Substitutions in a nanobody modelled against a bacterial PIN domain nuclease

The target is a bacterial PIN domain nuclease, or one domain of it: MRLLLDTHALLWALFTPVLLSTSMRHSVLDSANDIQVSIASLWEVAIKQSIGKLTLERPLQMEVVDSGFTFLDITPEHCAAYADLPLDKQHRDPFDRMLAVQARLEGCRLVSKDAKLDRYGVMRIW

The starting binder is a nanobody, numbered sequentially along its chain: QVQLQESGGGLVQAGGSLRLSCAASGITLRYLDAAWYRQTPGKQRERIAIITQTGKTNYVDSVKGRFTISRDDAKNTMYLQMNSLIPEDTAVYYCNLIFPDADPDDQFWGRGTQVTVSS

The predicted pose of the binder on its target:
């Protein structure tokens, strides 16, 4: 299966796997799955690093490659579809909204603990 | 599997010092924010000190200048140095680990250690 990690699931898979569900911990290690990481998550982490909210020992992109995960680019079509997402006062995180768009358009299952993403019609797994 | 074990509590006279330790197992401290909370009977748990994954610290006013939070990521342990103790510091002290910017549901707590400051 194609599995798109949300940003927390990515960081947990790389650094604190105990925070993944048992099912997702197994799925991330299963070679039958294509584990994908969006450029949106790299950007969100870069923002956190730039404002002093997170440090990493190595560049995140190197950790992604070393784990056998693959990158998912943000395309013009993803950006266009983002504009059609409903605005919800309870969920406004632009990175999570982009991940939801990408999961739908690319046919990925979205790996996320955040059930609020279900409002975007994604196939969310946890 | 994740366990946080506090130690270093006990009875101490006012003006004295204690050093609390929190040893983590089943999880790697390096990527987590770490905090100390305290609780007196009948009151809500209060966060008194935090040290972020990046090493930044914050304290509540009642302990500033007297308490120092620190971390040793190589030993998977965090500490609270408590100096100039006063009877109001009497409480159960809890260590807390949380992934930065995570939901409260994604945090871990120790079992607590009693600190009693006699006058």

All structures and effects on binding below are a model's best estimates, and none has been measured.

1. The first mutant, P100M with A102R, is predicted to destabilize the complex greatly relative to the starting design. Both original CDR3 residues only graze the target's H8, and after the change the binder cannot be placed reliably. Losing the rigid proline or adding a long, charged arginine may disturb the loop.

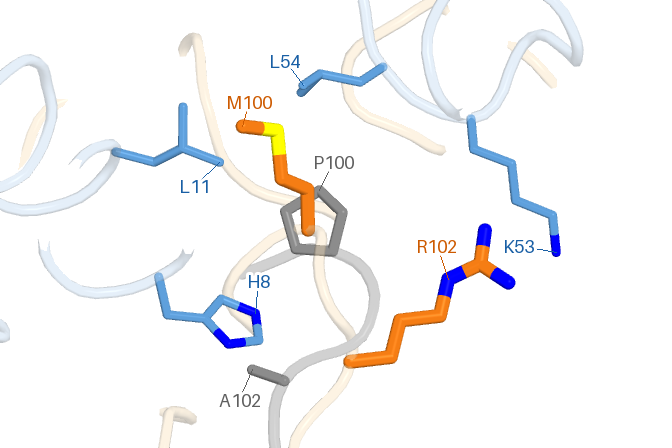
P100M and A102R laid onto the earlier pose near target H8, L11, K53 and L54, with old side chains gray, new ones orange and target residues blue. Only one of the repeated predictions is pictured each time, with dashes for its possible hydrogen bonds; the description keeps to bonds found in a majority of the models.

2. Together, T54V and A102S are predicted to stabilize the complex. In CDR2, valine keeps threonine's packing against target K53 and L54 and adds T55, so a nonpolar group of similar shape may suit this loop. In CDR3, serine brushes target W12 as well as H8. Either could supply the gain, and both enter the best design so far.

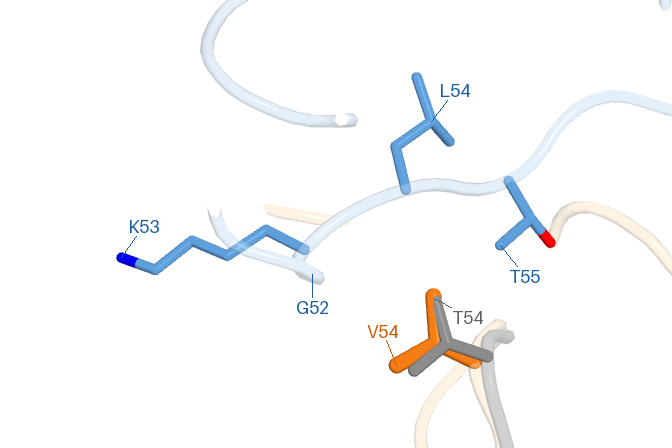
T54V beside target G52, K53, L54 and T55.

3. With R30N and D106V, the prediction is a strongly destabilized complex with no dependable arrangement. Binder R30 in CDR1 had hydrogen-bonded to target T55 and formed a salt bridge with E57, which the shorter, neutral asparagine cannot reproduce. Binder D106 in CDR3 had rested against target W12 and paired with K113. The mutant thus removes charged partners at separate sites.

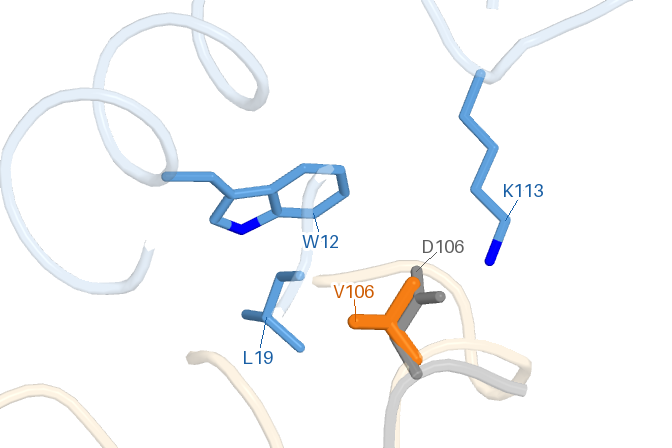
D106V with target W12, L19 and K113.

4. F99M combined with S102R is predicted to destabilize the complex severely, leaving the binder's position uncertain. Its F99 had lain against the target's helical residues H8, L11, W12 and L19, a largely hydrophobic patch that a flexible methionine may fill less well than a flat ring. Arginine at 102 is again present and could also be responsible.

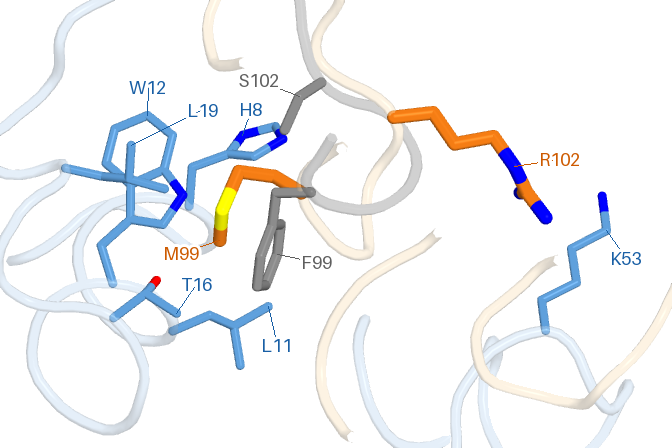
F99M and S102R among target H8, L11, W12, T16, L19 and K53.

5. A large destabilization is predicted for G26Y with S102N, and no reliable binding mode emerges. Binder G26 in CDR1 had only skimmed target V18, as S102 had H8 and W12. Such light contacts do not explain the result, though both replacements need more room.

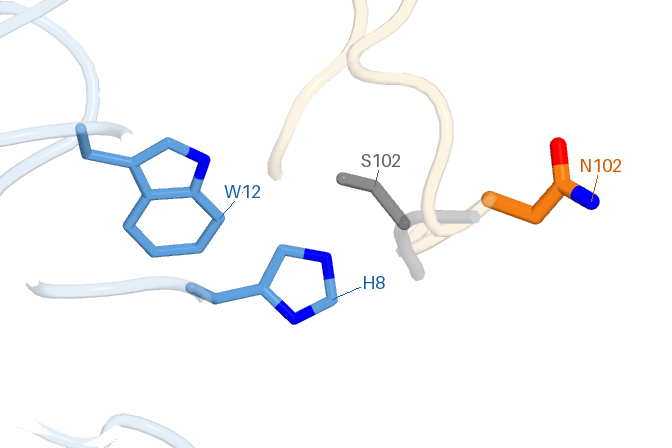
S102N laid onto the earlier pose near target H8 and W12.

6. The CDR1 substitutions G26I and L32I are predicted to destabilize the complex sharply. The original residues lightly touch target V18 and T16, respectively, and the mutant has no trustworthy placement. Isoleucine branches close to the backbone and might reshape the loop, but the contacts offer no clear cause.

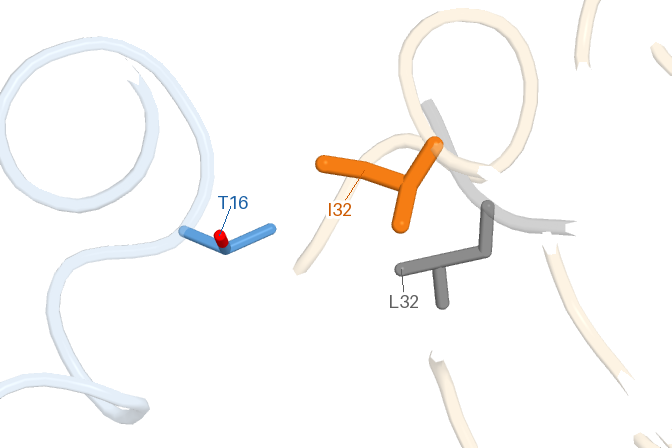
L32I next to target T16.

7. Pairing S102R with F108W is predicted to leave the complex greatly destabilized, with its geometry unresolved. Binder F108, at the end of CDR3, had packed against target L19, where tryptophan may be too large. Every mutant with R102 has fared badly, although always alongside another substitution.

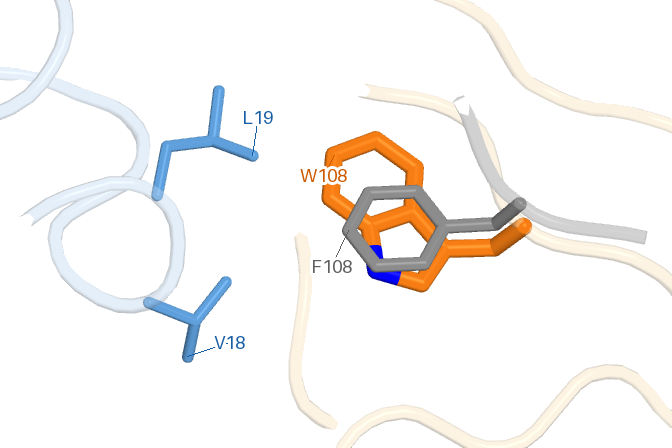
F108W near target V18 and L19.

8. Y31F and F108Y are predicted to destabilize the complex heavily, and the binder again lacks a credible position. Its Y31 in CDR1 had packed against target F15 and L56, and its F108 against L19. One ring loses a hydroxyl and the other gains one. A polar group beside L19 could be costly, but the contacts do not explain so large an effect.

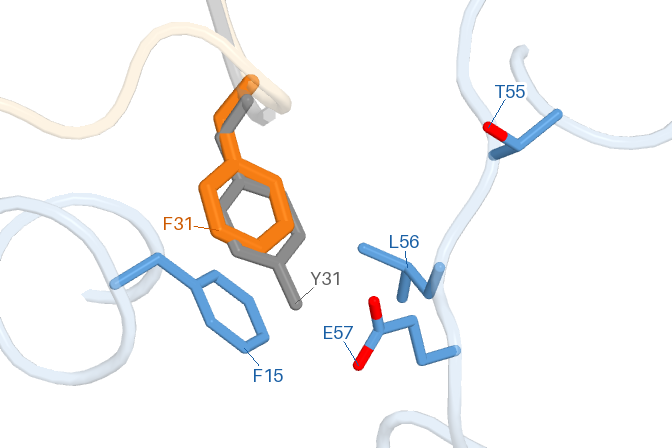
Y31F with target F15, T55, L56 and E57.

9. For K56E with F99T, a large destabilization of the complex is predicted. In CDR2, glutamate replaces a glancing contact with target G52 by a salt bridge to K53. Threonine at 99, however, keeps only L19 and gives up target H8, L11 and W12, while binder D106 stops packing against K113. The new charge pair apparently cannot make up for the lost packing.

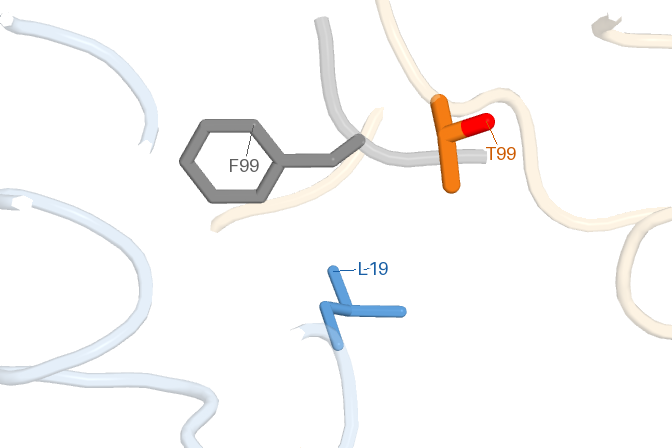
F99T near target L19, with the old binder laid onto the new pose.

10. The CDR3 substitutions I98K and D106T are predicted to stabilize the complex. Neither residue at 98 makes lasting contact with the target. Threonine at 106 gives up aspartate's packing on target W12 and its salt bridge with K113, and only brushes L19 and K113. The contacts do not account for the gain, but they show that this salt bridge is dispensable here, casting suspicion on R30N in mutant 3. Both substitutions are carried forward.

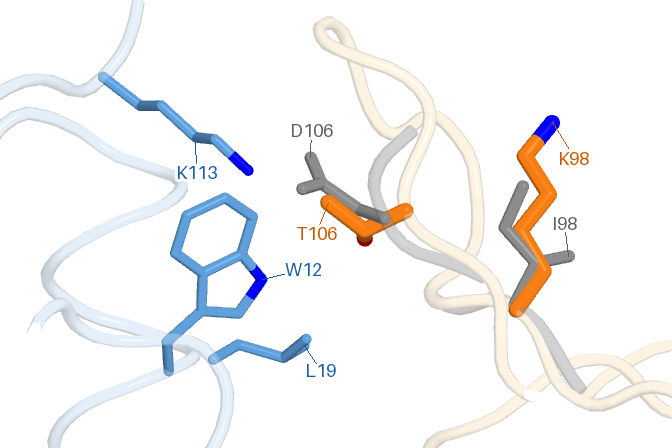
D106T and I98K, with target W12, L19 and K113.

11. G26R with K56N leaves the predicted stability essentially unchanged. Arginine loses glycine's faint contact with target V18, asparagine grazes G52 as lysine did, and binder I27 gains packing on target T16. Position 26 can evidently hold a long side chain, so size there is unlikely by itself to explain mutants 5 and 6. Neither substitution is kept.

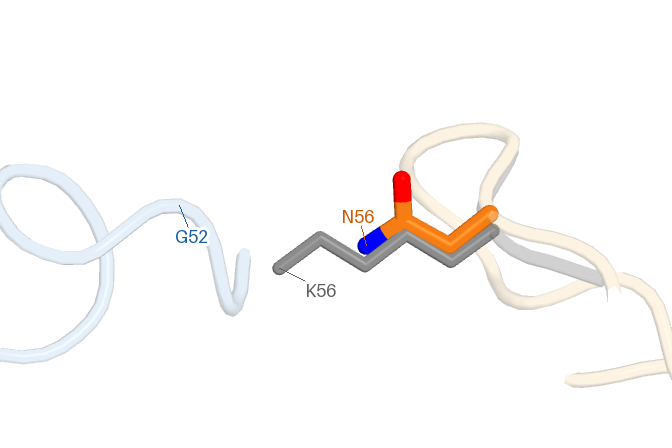
K56N beside target G52.

12. Introducing Y31H and F99L is predicted to destabilize the complex markedly, and no convincing pose remains. Histidine is smaller and more polar than the tyrosine that lay on target F15 and L56. Leucine stays hydrophobic but lacks the ring that spanned H8, L11, W12 and L19. Both sites may need a broad aromatic face.

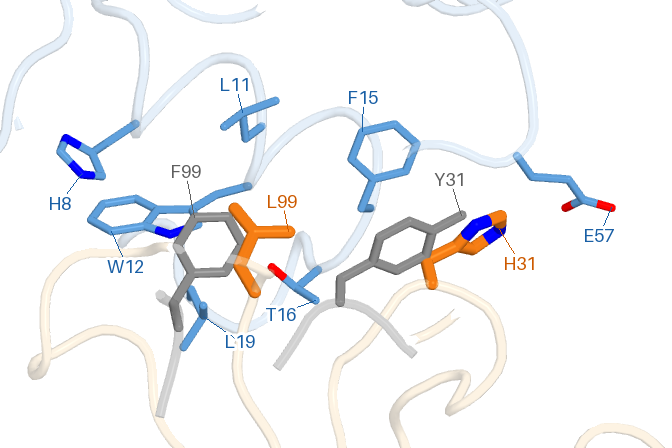
F99L and Y31H with target H8, L11, W12, F15, T16, L19 and E57.

13. L32F with F108L is predicted to destabilize the complex. Phenylalanine at 32 packs against target T16 and L19, where leucine only skimmed T16. Meanwhile, leucine at 108 loses its hold on L19, and binder V54 no longer packs on target T55. A ring reaching L19 from CDR1 seems a poor replacement for the one from CDR3.

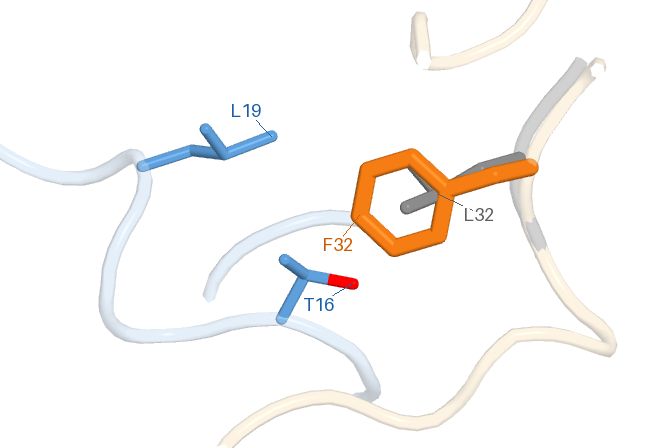
L32F against target T16 and L19.

14. The complex is predicted to be greatly destabilized by D101R and D103Y in CDR3, with no well-defined placement of the binder. Its D101 had made a salt bridge with target K48 and a backbone hydrogen bond to H8, whereas D103 had no persistent contact. Putting a positive arginine opposite a lysine is the likelier cause.

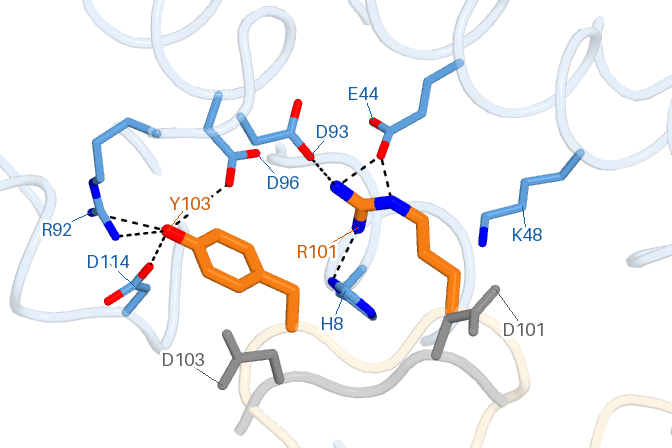
D101R and D103Y with target H8, E44, K48, R92, D93, D96 and D114.

15. K56I together with D101M yields a strong predicted destabilization. Isoleucine loses the slight contact with target G52. Methionine keeps the backbone hydrogen bond to target H8 and packs on H8, L11 and K48, but cannot form the salt bridge. Since K56 was replaced without evident cost in mutant 11, the missing charge at 101 is the more probable explanation.

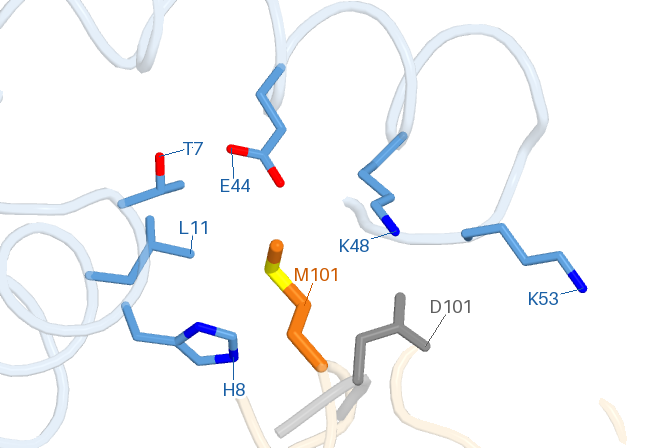
D101M among target T7, H8, L11, E44, K48 and K53.

16. N58D in CDR2 and D103G in CDR3 are predicted to stabilize the complex. Neither position contacts the target consistently, before or after. Elsewhere, binder S102 gains a hydrogen bond to target H8, and I27 packs on T16. Glycine may let CDR3 settle and turn the neighboring serine toward H8, though the two substitutions are not tested apart. Both are kept.

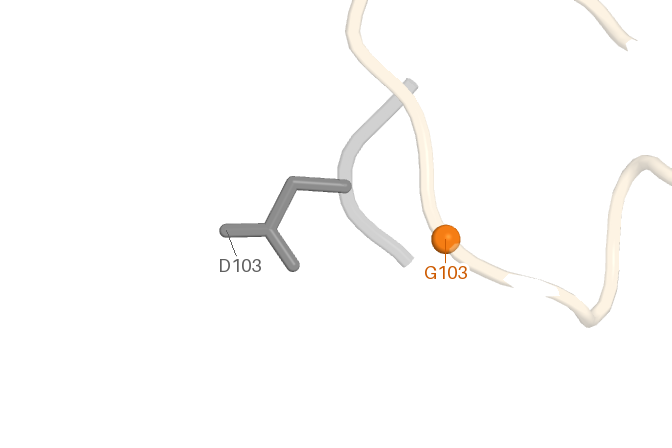
D103G, with the old binder laid onto the new pose and no target residue close enough to be drawn.

Mutant 16 is the best design overall, carrying T54V, N58D, I98K, A102S, D103G and D106T. Its interface is modelled with confidence, and the complex is predicted to be far more stable than at the start.

Its sequence is: QVQLQESGGGLVQAGGSLRLSCAASGITLRYLDAAWYRQTPGKQRERIAIITQVGKTDYVDSVKGRFTISRDDAKNTMYLQMNSLIPEDTAVYYCNLKFPDSGPDTQFWGRGTQVTVSS

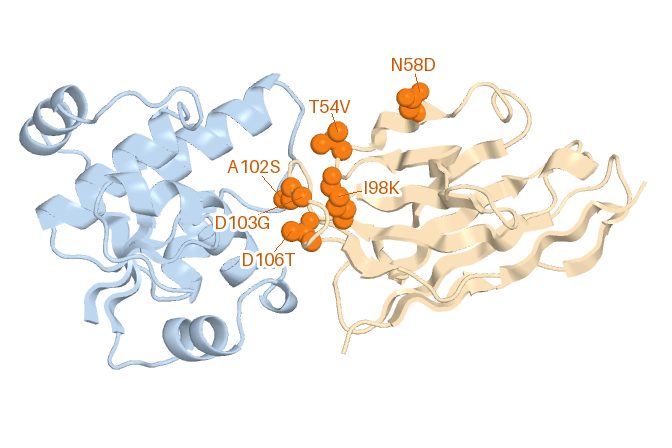
The whole final complex, with the target pale blue, the binder pale orange and side chains that differ from the start as orange spheres.

Against this target, the predictions favor aromatic packing flanked by matched charges. The binder's F99 covers target H8, L11, W12 and L19, its F108 also rests on L19, and its Y31 lies against F15 and L56. Binder V2 and I27 add aliphatic contact with target V18, and I27 also with T16. An acid at binder position 101 is favored opposite target K48, and an arginine at 30 opposite E57. Along the target loop from K53 to T55, binder V54 supplies compact nonpolar packing, while R30 and Q53 hydrogen-bond to T55.

Small residues appear to suit the rest of the CDR3 contact surface. In the final model, binder S102 hydrogen-bonds to target H8 with G103 beside it, and T106 packs on W12 and L19, while D105 now pairs with target K113.

The predictions argue against replacing the rings at binder positions 31, 99 and 108, even conservatively, against removing the charges at 30 and 101, and against enlarging residue 102. An added contact is no assurance of a gain, as E56, F32 and M101 illustrate. Because every mutant carries two substitutions, these preferences for single positions remain inferences.